A glutamate on a helix, hydrogen-bonded by four consecutive backbone positions of one antibody loop, is the most distinctive residue of this site. It belongs to a MerR family transcriptional regulator from Verrucomicrobiaceae, and the binder is an antibody Fv. Nothing here is measured: every structure and outcome is a computed prediction.

Target, possibly one domain of the protein: MSRSTESLSISPAATGADEIFDLDAAAELSGMHPEMILEFCRAHVVALRHQEDSPQFDNRGIHRLRLIETLRHDRGMSLRSIRFVVELMERLDTAETELRTLRERVR

Starting design: VH: QVKLVESGGGVVQPGRSLRLSCEASGFTFSDYAMHWVRQAPGKGLEWVAVILALLGTIYYADSVKGRFTISRDNSKNTVFMQMDSLRAEDTAVYYCHRGPYWDKDASDYWGQGTLVTVSS VL: DIQMTQSPSTLSASVGDRVTITCRASQSIRKVLAWYQQKAGKAPKLLIYKASSLQSGVPSRFSGSGSETDFTLTISSLQPDDVATYYCQQDLIHRRTFGQGTKVEIK

In silico complex, binder last:
Amino acid sequence: MSRSTESLSISPAATGADEIFDLDAAAELSGMHPEMILEFCRAHVVALRHQEDSPQFDNRGIHRLRLIETLRHDRGMSLRSIRFVVELMERLDTAETELRTLRERVR
Amino acid sequence: QVKLVESGGGVVQPGRSLRLSCEASGFTFSDYAMHWVRQAPGKGLEWVAVILALLGTIYYADSVKGRFTISRDNSKNTVFMQMDSLRAEDTAVYYCHRGPYWDKDASDYWGQGTLVTVSS
Amino acid sequence: DIQMTQSPSTLSASVGDRVTITCRASQSIRKVLAWYQQKAGKAPKLLIYKASSLQSGVPSRFSGSGSETDFTLTISSLQPDDVATYYCQQDLIHRRTFGQGTKVEIK
């Protein structure tokens, strides 16, 4: 059973992976302005859990948004460079998952 | 060091068109959403339109939808607003605005404004 | 669209007075609210973002509070330099709306 928080405060990381965050919570937890969050979602760089008009995020989504803010502020990266890096990370994750699946098949 | 300079305002008759420009300098223009905000004489602020940075997604206020078109040219550091089918109600000072972001560097910048007067 | 209603429309106070301006949103915007100051003949200037975060360079006598639908801008000790019109603005979603403004004057 998910224990979604009603506030912007997050329960300790030991809570379940089923936590769902709305756009307001995502903006608060990431420090990213809602406009920018939505644009990264439309660019398919941050996965939405649900409806376009009521976007929802899980912990992986929040982590991704925090990474993007870190790259933007600490590394001074442009939005287009950040988009490129994150797209490469997604491709890498996909390839690693496919490789793991293939390895398990030949066991 | 950040600078926004609007141009293209003037006096026109109802039903005519004007094109506003806002030239930006002092920051990486392509990383920022750009807004138009207007203020009729003696009245409050009214948001008009935005064009977002990454994908160029556009939103308009209902009062101008279908008549105004916002666009940007990142190679010229310029945001535009084509205003068609102008009405007396569109008379205002039009501000170019780089909207606030939520960090120390997300400074809020406005141009000086350009006056559009729509009258017979 | 989310409607923003400010009160009062005009406020007259003495130097040193505590001044309070309220803003109500027609639906929840959580804490995604900004306050702007506009002096006569000038472009607006951001004072507060995220309902309560003070923008760099803004005097500490300015503060913001509230969440969801009800928000307050407070000037703890009114100064002559604070004569201006104040606007709240919601910026939660891609569309923005301003309140109608509150003109602050010195008695």
């Amino acid at each position: 059973m998910s224990r979604s928080t009603e506030s912007l405060s997050i329960s300790p990381a030991a809570t379940g992976a089923d936590e769902i965050f709305d756009l307001d919570a995502a903006a608060e937890l990431s420090g990213m302005h809602p406009e920018m969050i939505l644009e990264f979602c439309r660019a398919h760089v941050v996965a939405l859990r649900h409806q376009e008009d009521s976007p929802q995020f899980d912990n992986r989504g929040i982590h991704r948004l925090r990474l993007i803010e870190t790259l933007r502020h600490d590394r001074g990266m442009s939005l287009r460079s950040i988009r490129f890096v994150v797209e490469l990370m997604e491709r890498l994750d996909t390839a690693e998952t496919e490789l793991r699946t293939l390895r398990e098949r030949v066991r | 060091q950040v600078k926004l300079v609007e141009s293209g305002g003037g006096v026109v008759q109802p039903g005519r068109s004007l094109r506003l420009s806002c030239e930006a300098s002092g920051f990486t223009f392509s990383d920022y959403a750009m807004h138009w905000v207007r203020q009729a004489p003696g009245k409050g602020l009214e948001w008009v339109a935005v064009i977002l940075a990454l994908l160029g997604t556009i939103y308009y206020a209902d009062s101008v939808k279908g008549r105004f078109t916002i666009s940007r040219d990142n190679s010229k550091n310029t945001v535009f607003m084509q205003m068609d089918s102008l009405r007396a109600e569109d008379t205002a000072v039009y501000y170019c605005h780089r909207g606030p972001y939520w960090d120390k560097d997300a400074s809020d910048y406005w141009g000086q404004g350009t006056l559009v007067t729509v009258s017979s | 669209d989310i409607q923003m209603t400010q009160s009062p429309s005009t406020l007259s106070a003495s130097v040193g007075d505590r001044v309070t301006i309220t803003c109500r949103a027609s639906q929840s915007i959580r804490k995604v609210l900004a306050w702007y100051q506009q002096k006569a003949g000038k472009a607006p200037k951001l004072l507060i973002y995220k309902a309560s975060s003070l923008q760099s360079g803004v005097p500490s006598r300015f503060s913001g509070s509230g969440s969801e639908t009800d928000f307050t801008l407070t000037i703890s000790s009114l100064q002559p330099d604070d004569v201006a019109t104040y606007y709240c603005q919601q910026d939660l979603i891609h569309r923005r709306t301003f309140g109608q403004g509150t003109k602050v004057e010195i008695k």

Numbering is sequential along each chain. H: and L: mark the binder's heavy and light chains, and residues without a prefix are the target's. The glutamate is Glu39, and the loop is CDR-H2. Each trial is compared with the working design, the best so far, whose sequence stays unchanged unless substitutions are carried forward.

Problem: What do H:Tyr59Gln, H:Asp103Ser and L:Arg96Val do to the starting design?

Solution: The variant is predicted to bind more weakly. H:Tyr59 loses its hydrogen bond to Arg42, and two salt bridges disappear, H:Asp103 to Arg72 and L:Arg96 to Glu35. The serine hydrogen-bonds to Gly31 and His73, apparently too little compensation for two charge pairs.

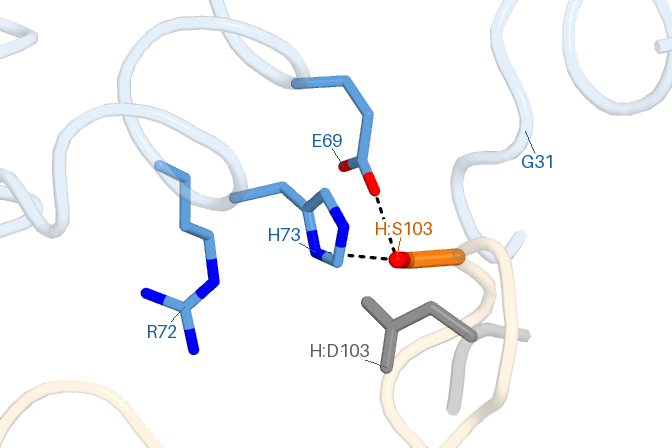
H:Asp103Ser near Gly31, Arg72 and His73, with the old side chain gray, the new one orange and target residues blue. Throughout, dashed lines are the polar contacts of just the one model drawn; the description keeps to bonds found in a majority of the models.

Problem: How does the design respond to H:His35Gln, H:Leu54His and H:Pro100Val?

Solution: It is predicted to bind much more weakly, with no reliable pose. H:His35 and H:Pro100 only graze the target, whereas H:Leu54 in CDR-H2 rests against Glu39, Phe40, Leu79 and Arg83. A polar ring may suit that partly greasy patch poorly.

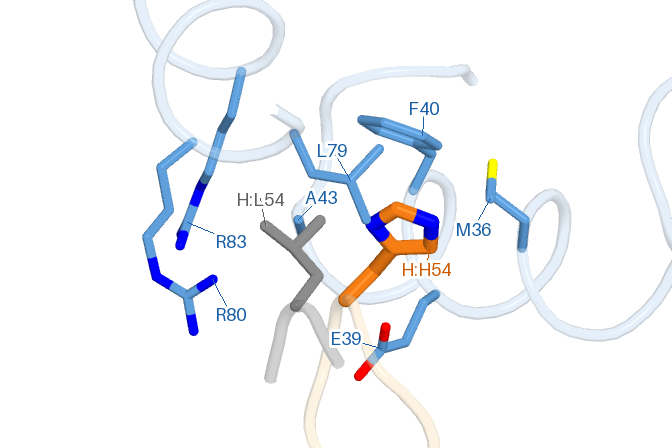
H:Leu54His, overlaid on the earlier pose, near Glu39, Phe40 and Leu79.

Problem: What follows from H:Ser30Gly, H:Leu54Asp and H:Tyr101Gly?

Solution: Predicted binding is far weaker, and the Fv cannot be placed with confidence. H:Ser30 has no lasting contact to lose, but aspartate could repel Glu39, and glycine removes the CDR-H3 ring that covers His33 and Met36.

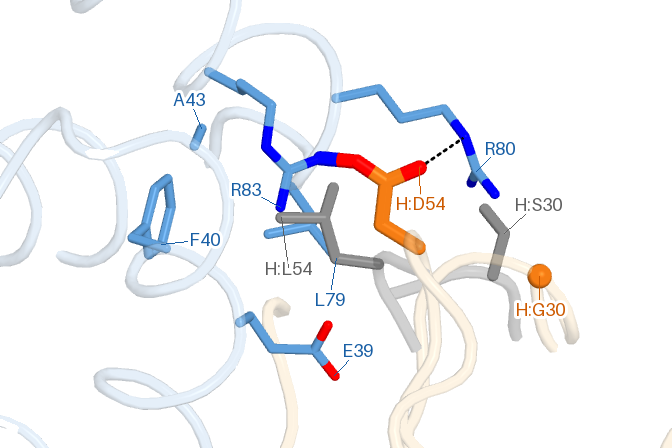
H:Leu54Asp and H:Ser30Gly near Glu39, Phe40 and Leu79.

Problem: And H:Ser30Leu, H:Leu54Tyr and L:Arg96Leu?

Solution: This set is expected to bind far more weakly and yields no dependable complex. Tyrosine may crowd the space beside Phe40, while leucine in CDR-L3 cannot replace the arginine's salt bridge to Glu35.

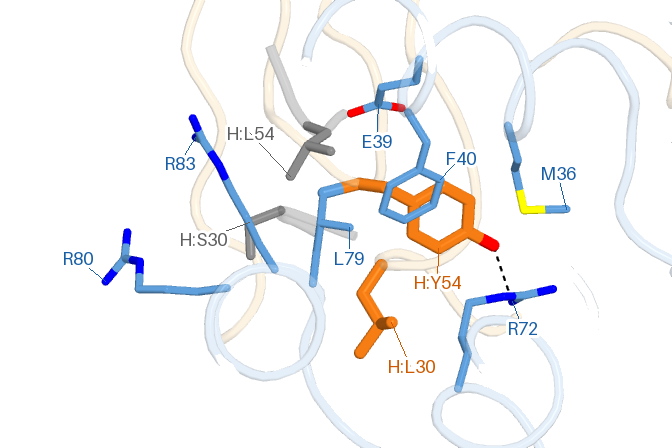
H:Leu54Tyr and H:Ser30Leu near Glu39, Phe40 and Leu79.

Problem: What is the effect of H:Asp31Ser, H:Ala33Arg and H:Leu54Ile?

Solution: The model predicts much weaker binding and leaves the pose unresolved. H:Asp31 in CDR-H1 normally leans on Ser78 and Leu79 and hydrogen-bonds to the Leu79 backbone. H:Ala33 just brushes Glu35, and arginine there may be too large despite its complementary charge. Isoleucine's share is unknown.

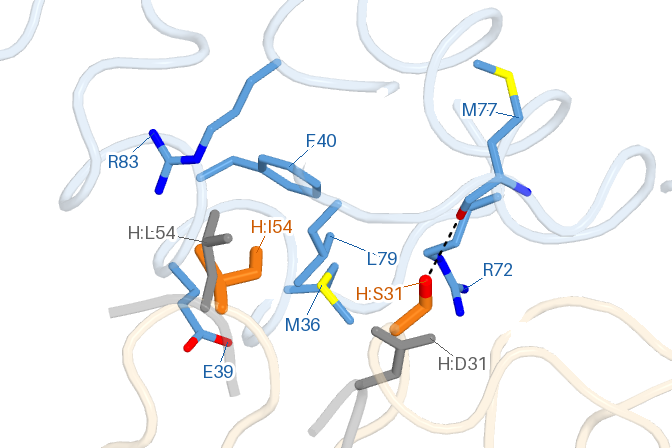
H:Leu54Ile and H:Asp31Ser near Glu39, Phe40 and Leu79.

Problem: Where do H:Leu52Met, H:Asp103Lys and L:Arg96Asn lead?

Solution: They give a design predicted to bind more weakly. Methionine keeps the leucine's contacts with Glu35 and Glu39. Lysine gives up Arg72 and lies against Gly31, though H:Asp105 takes over that salt bridge. The asparagine loses hold of Glu35, and H:Leu54 drops its backbone bond to Glu39, both plausible costs.

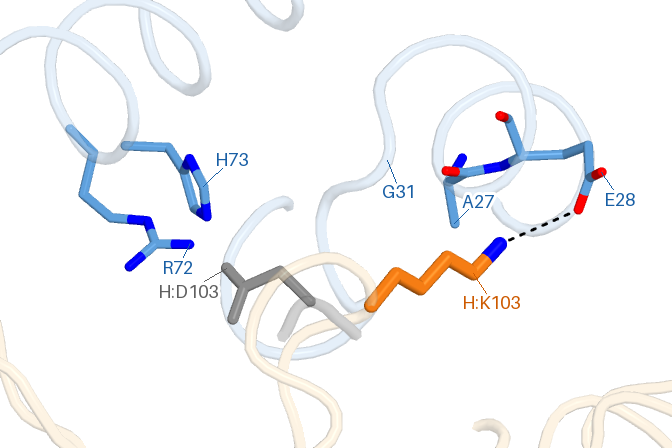
H:Asp103Lys near Gly31, Arg72 and His73.

Problem: How do H:Ser30His, L:Arg30Asp and L:Val32Thr fare?

Solution: Binding is predicted to be much weaker, and no trustworthy pose emerges. L:Arg30 in CDR-L1 pairs with Asp22 and Asp24, so reversing its charge probably turns attraction into repulsion. The other two positions have little or no contact beforehand.

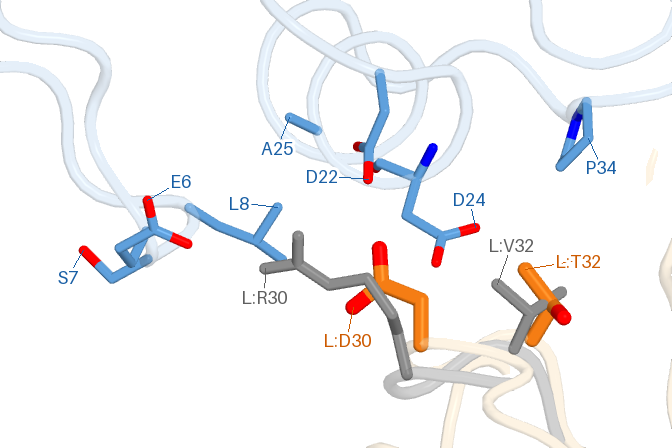
L:Arg30Asp and L:Val32Thr, overlaid on the earlier pose, near Asp22, Asp24 and Pro34.

Problem: What about H:Ser30Gly, H:Leu54Ile and L:Arg30Leu?

Solution: The Fv is predicted to bind far more weakly, in no settled orientation. Leucine cannot form the arginine's salt bridges to Asp22 and Asp24. Isoleucine stays hydrophobic but branches nearer the backbone, which might alter the fit against Phe40.

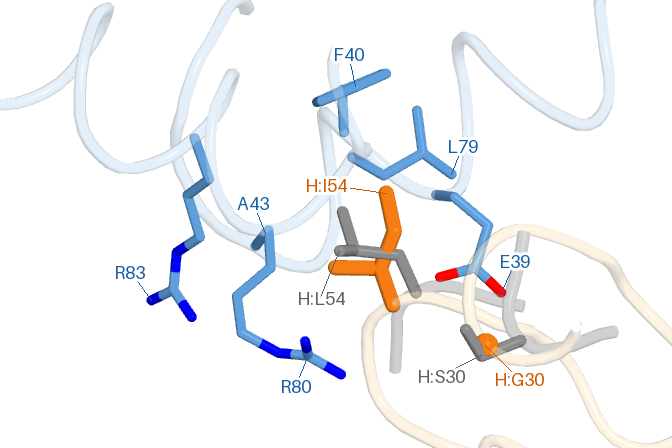
H:Leu54Ile and H:Ser30Gly near Glu39, Phe40 and Leu79.

Problem: What comes of H:Leu55Gln, H:Trp102Thr and L:Arg30Phe?

Solution: Much weaker binding is predicted, without a credible pose. H:Leu55 lies along Glu39, Arg42 and Ala43, and H:Trp102 covers Ala27, His33 and Pro34. Glutamine and threonine offer less hydrophobic surface, and phenylalanine has no charge for Asp24, so all three could contribute.

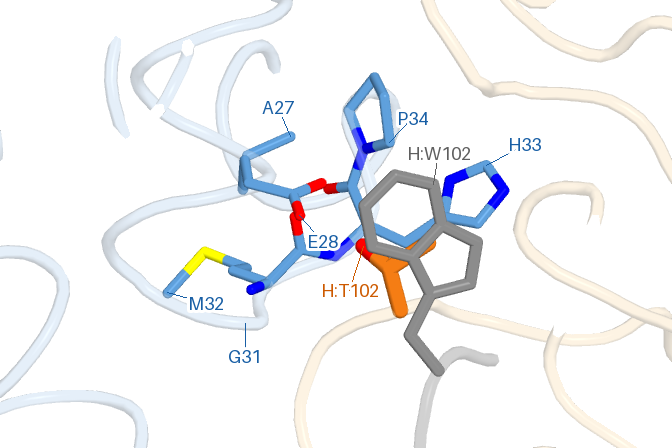
H:Trp102Thr, overlaid on the earlier pose, near Ala27, His33 and Pro34.

Problem: How do H:His35Tyr, H:Leu54Met and H:Leu55Phe affect binding?

Solution: The variant is expected to bind much more weakly, and its placement is uncertain. Both CDR-H2 leucines bond to Glu39 through their backbones. Longer or bulkier replacements may disturb that close approach, as might a larger ring at H:35, near Glu35.

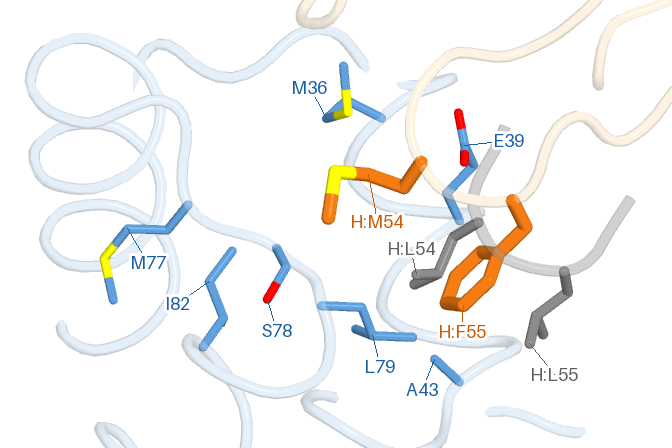
H:Leu54Met and H:Leu55Phe near Met36, Glu39 and Ala43.

Problem: What happens with H:Leu55Phe, H:Gly56Arg and H:Trp102Arg?

Solution: The computed result is far weaker binding, with no convincing complex. H:Leu55 and H:Gly56 help form the backbone cradle around Glu39, which these substitutions could reshape. Arginine at H:102 also trades a broad aromatic face for a flexible, charged chain.

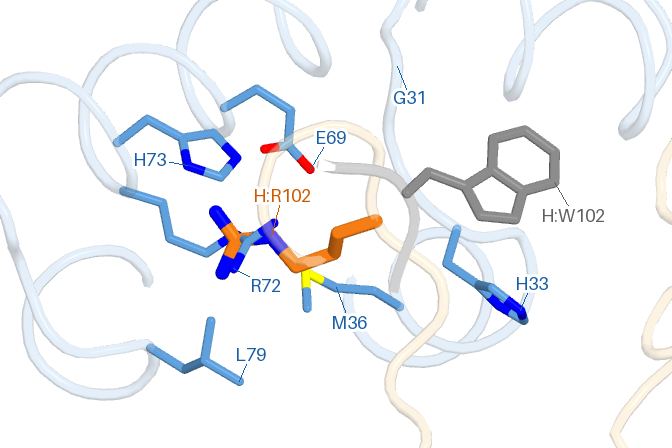
H:Trp102Arg, overlaid on the earlier pose, near His33, Met36 and Arg72.

Problem: What do H:Asp31Asn, H:Leu54Val and L:Val32Tyr bring?

Solution: The design is predicted to bind more tightly, and all three are carried forward. The pose shifts. Asparagine keeps the bond to the Leu79 backbone and adds bonds to Met77 and Arg72. The smaller valine lets go of Arg83 but retains Glu39, Phe40 and Leu79. Where L:Val32 only skims Pro34, tyrosine rests on it and reaches Asp24 with a hydrogen bond.

L:Lys31 and L:Lys50 also gain salt bridges to Glu28, while H:Tyr59 releases Arg42. The added polar contacts plausibly outweigh the losses, though no single substitution can be credited.

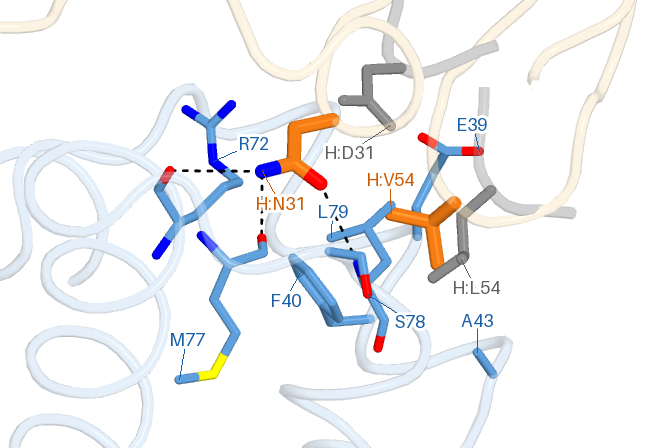
H:Leu54Val and H:Asp31Asn near Glu39, Phe40, Arg72 and Leu79.

Problem: How do H:Ser30Leu, H:Asn31Ser and H:Ala33Pro change things?

Solution: Tighter binding is predicted, and this becomes the working design. Leucine turns a glancing contact with Ser78 into packing, and proline meets Met36 where alanine had no steady partner. Serine hydrogen-bonds to Arg72 but gives up Met77 and Leu79. Fuller nonpolar contact along CDR-H1 may more than repay that loss.

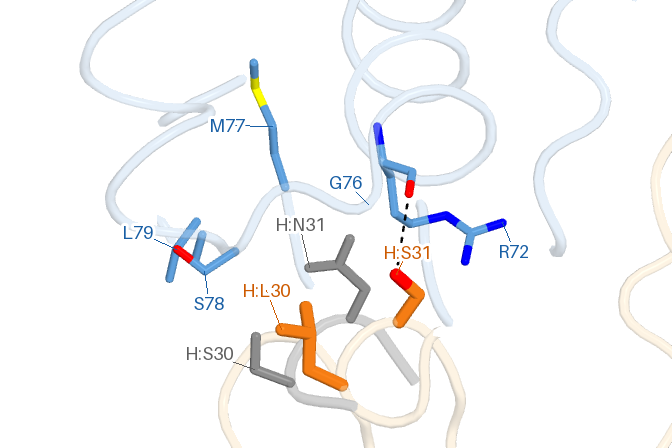
H:Asn31Ser and H:Ser30Leu near Arg72, Ser78 and Leu79.

Problem: What results from H:Tyr32Ile, L:Tyr32Leu and L:Leu92Gln?

Solution: This variant is predicted to bind much more weakly. The new leucine keeps Pro34 but, lacking the tyrosine's reach and hydroxyl, loses Asp24. L:Lys31 also parts from Glu28. The other two positions touch the target only lightly beforehand, so a loosened light-chain grip is a likely cause.

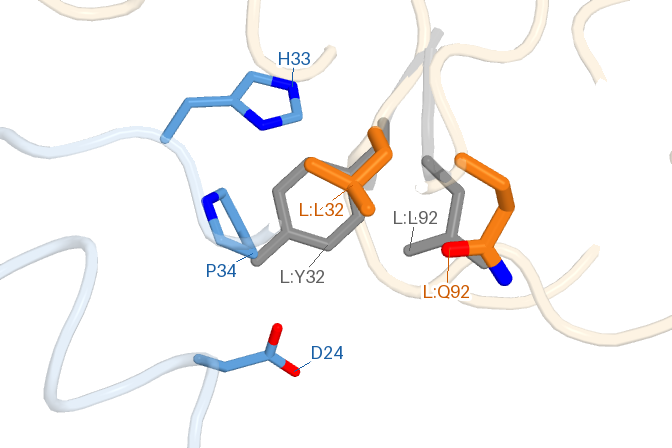
L:Tyr32Leu and L:Leu92Gln near Asp24, His33 and Pro34.

Problem: What do H:Thr28Ser, H:Leu52Lys and L:Arg30Lys do?

Solution: Predicted binding becomes far weaker. Serine mostly withdraws from Gly76, and H:Leu55 stops packing against Glu39. Yet L:Lys30 preserves the salt bridge to Asp24, and H:Lys52 forms one with Glu35, against which the leucine had simply packed. Burying a charge may be costly, but the contacts do not explain so large a drop.

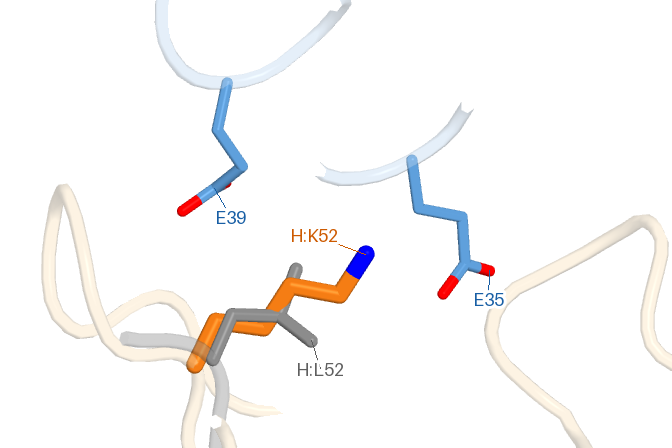
H:Leu52Lys beside Glu35 and Glu39.

Problem: How do H:Ser31Asn, H:Gly56Lys and H:Asp103Tyr perform?

Solution: Together they are predicted to bind more tightly, and the working design adopts them. Asparagine exchanges serine's bonds to Arg72 for bonds to the Met77 and Leu79 backbones. H:Asp103 has no steady contact by this stage, whereas tyrosine lies across Gly31, Met32 and His33 and bonds to Gly31 backbone to backbone. Lysine, like the glycine, hardly meets Glu39. Better coverage of the two target loops probably accounts for the gain.

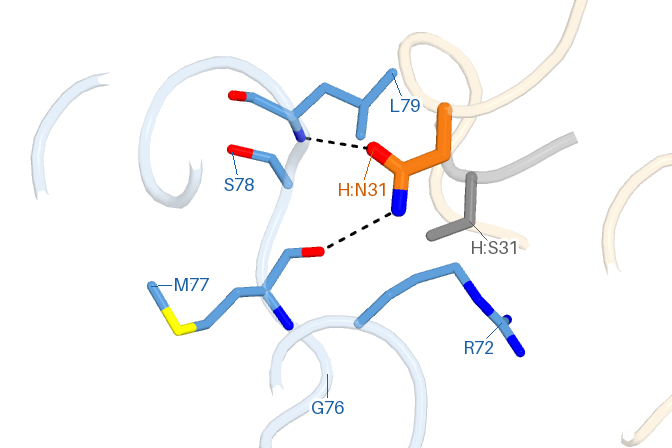
H:Ser31Asn near Arg72, Met77, Ser78 and Leu79.

Problem: What is the outcome of H:Leu30Gln, H:Val54Tyr and H:Thr57Tyr?

Solution: The design is expected to bind far more weakly. Glutamine keeps Ser78 but loses Leu79. H:Tyr54 reaches Arg72 and Leu79 while abandoning Arg83, and H:Tyr57 leans on Arg42 in place of the threonine's hydrogen bond to Glu39. H:Ala53 loses Met36 and H:Leu55 its packing on Glu39, suggesting that the rings unseat CDR-H2.

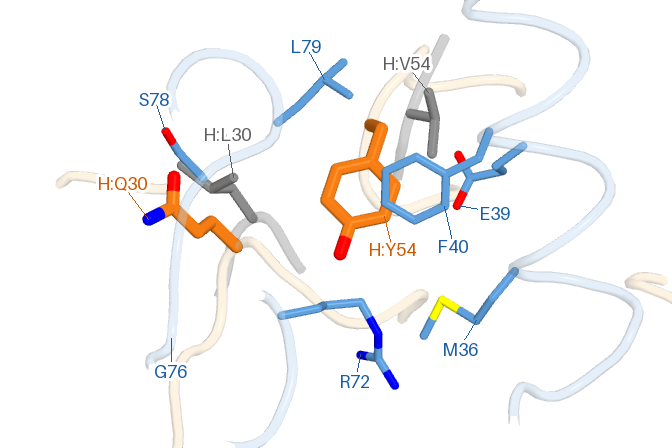
H:Val54Tyr and H:Leu30Gln near Glu39, Phe40, Ser78 and Leu79.

The best design overall carries H:Ser30Leu, H:Asp31Asn, H:Ala33Pro, H:Leu54Val, H:Gly56Lys, H:Asp103Tyr and L:Val32Tyr. It is predicted to bind much more tightly than the start, with a confidently modelled interface.

Final design: VH: QVKLVESGGGVVQPGRSLRLSCEASGFTFLNYPMHWVRQAPGKGLEWVAVILAVLKTIYYADSVKGRFTISRDNSKNTVFMQMDSLRAEDTAVYYCHRGPYWYKDASDYWGQGTLVTVSS VL: DIQMTQSPSTLSASVGDRVTITCRASQSIRKYLAWYQQKAGKAPKLLIYKASSLQSGVPSRFSGSGSETDFTLTISSLQPDDVATYYCQQDLIHRRTFGQGTKVEIK

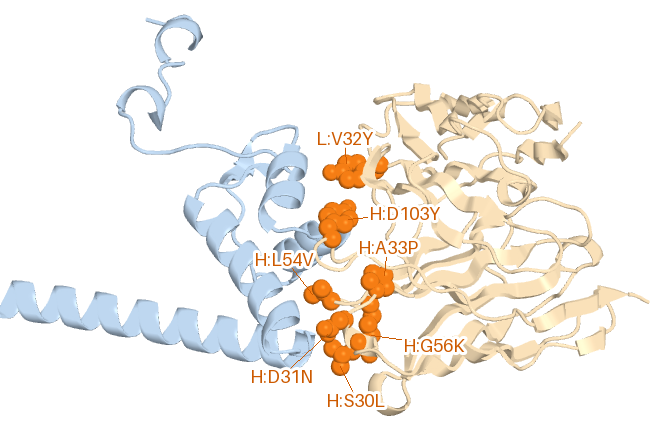
The whole final complex, with the target pale blue, the binder pale orange and side chains that differ from the start as orange spheres.

The predictions favor a compact CDR-H2 around Glu39, with hydrogen bonds from the H:54 and H:55 backbones and H:Thr57, valine against Phe40, and leucines at H:52 and H:55. In CDR-H1 they favor nonpolar side chains at H:30 and H:33 for Leu79 and Met36, with a small hydrogen-bonding residue at H:31. Aromatics at H:101 to H:103 cover the Gly31 to His33 loop and Met36, the tryptophan finally reaching Phe40, Arg72 and Leu79.

Around this core, the modelled interface matches charges: L:Arg30 with Asp24, L:Lys50 with Glu28, L:Arg96 with Glu35 and H:Asp105 with Arg72, while L:Tyr32 spans Asp24 and Pro34. The predictions argue against bulky or polar residues at H:54 and H:55, lysine at H:52, and removing H:Trp102, L:Tyr32 or the light chain's positive charges at L:30 and L:96. Because every trial changes three residues together, each of these preferences remains an inference.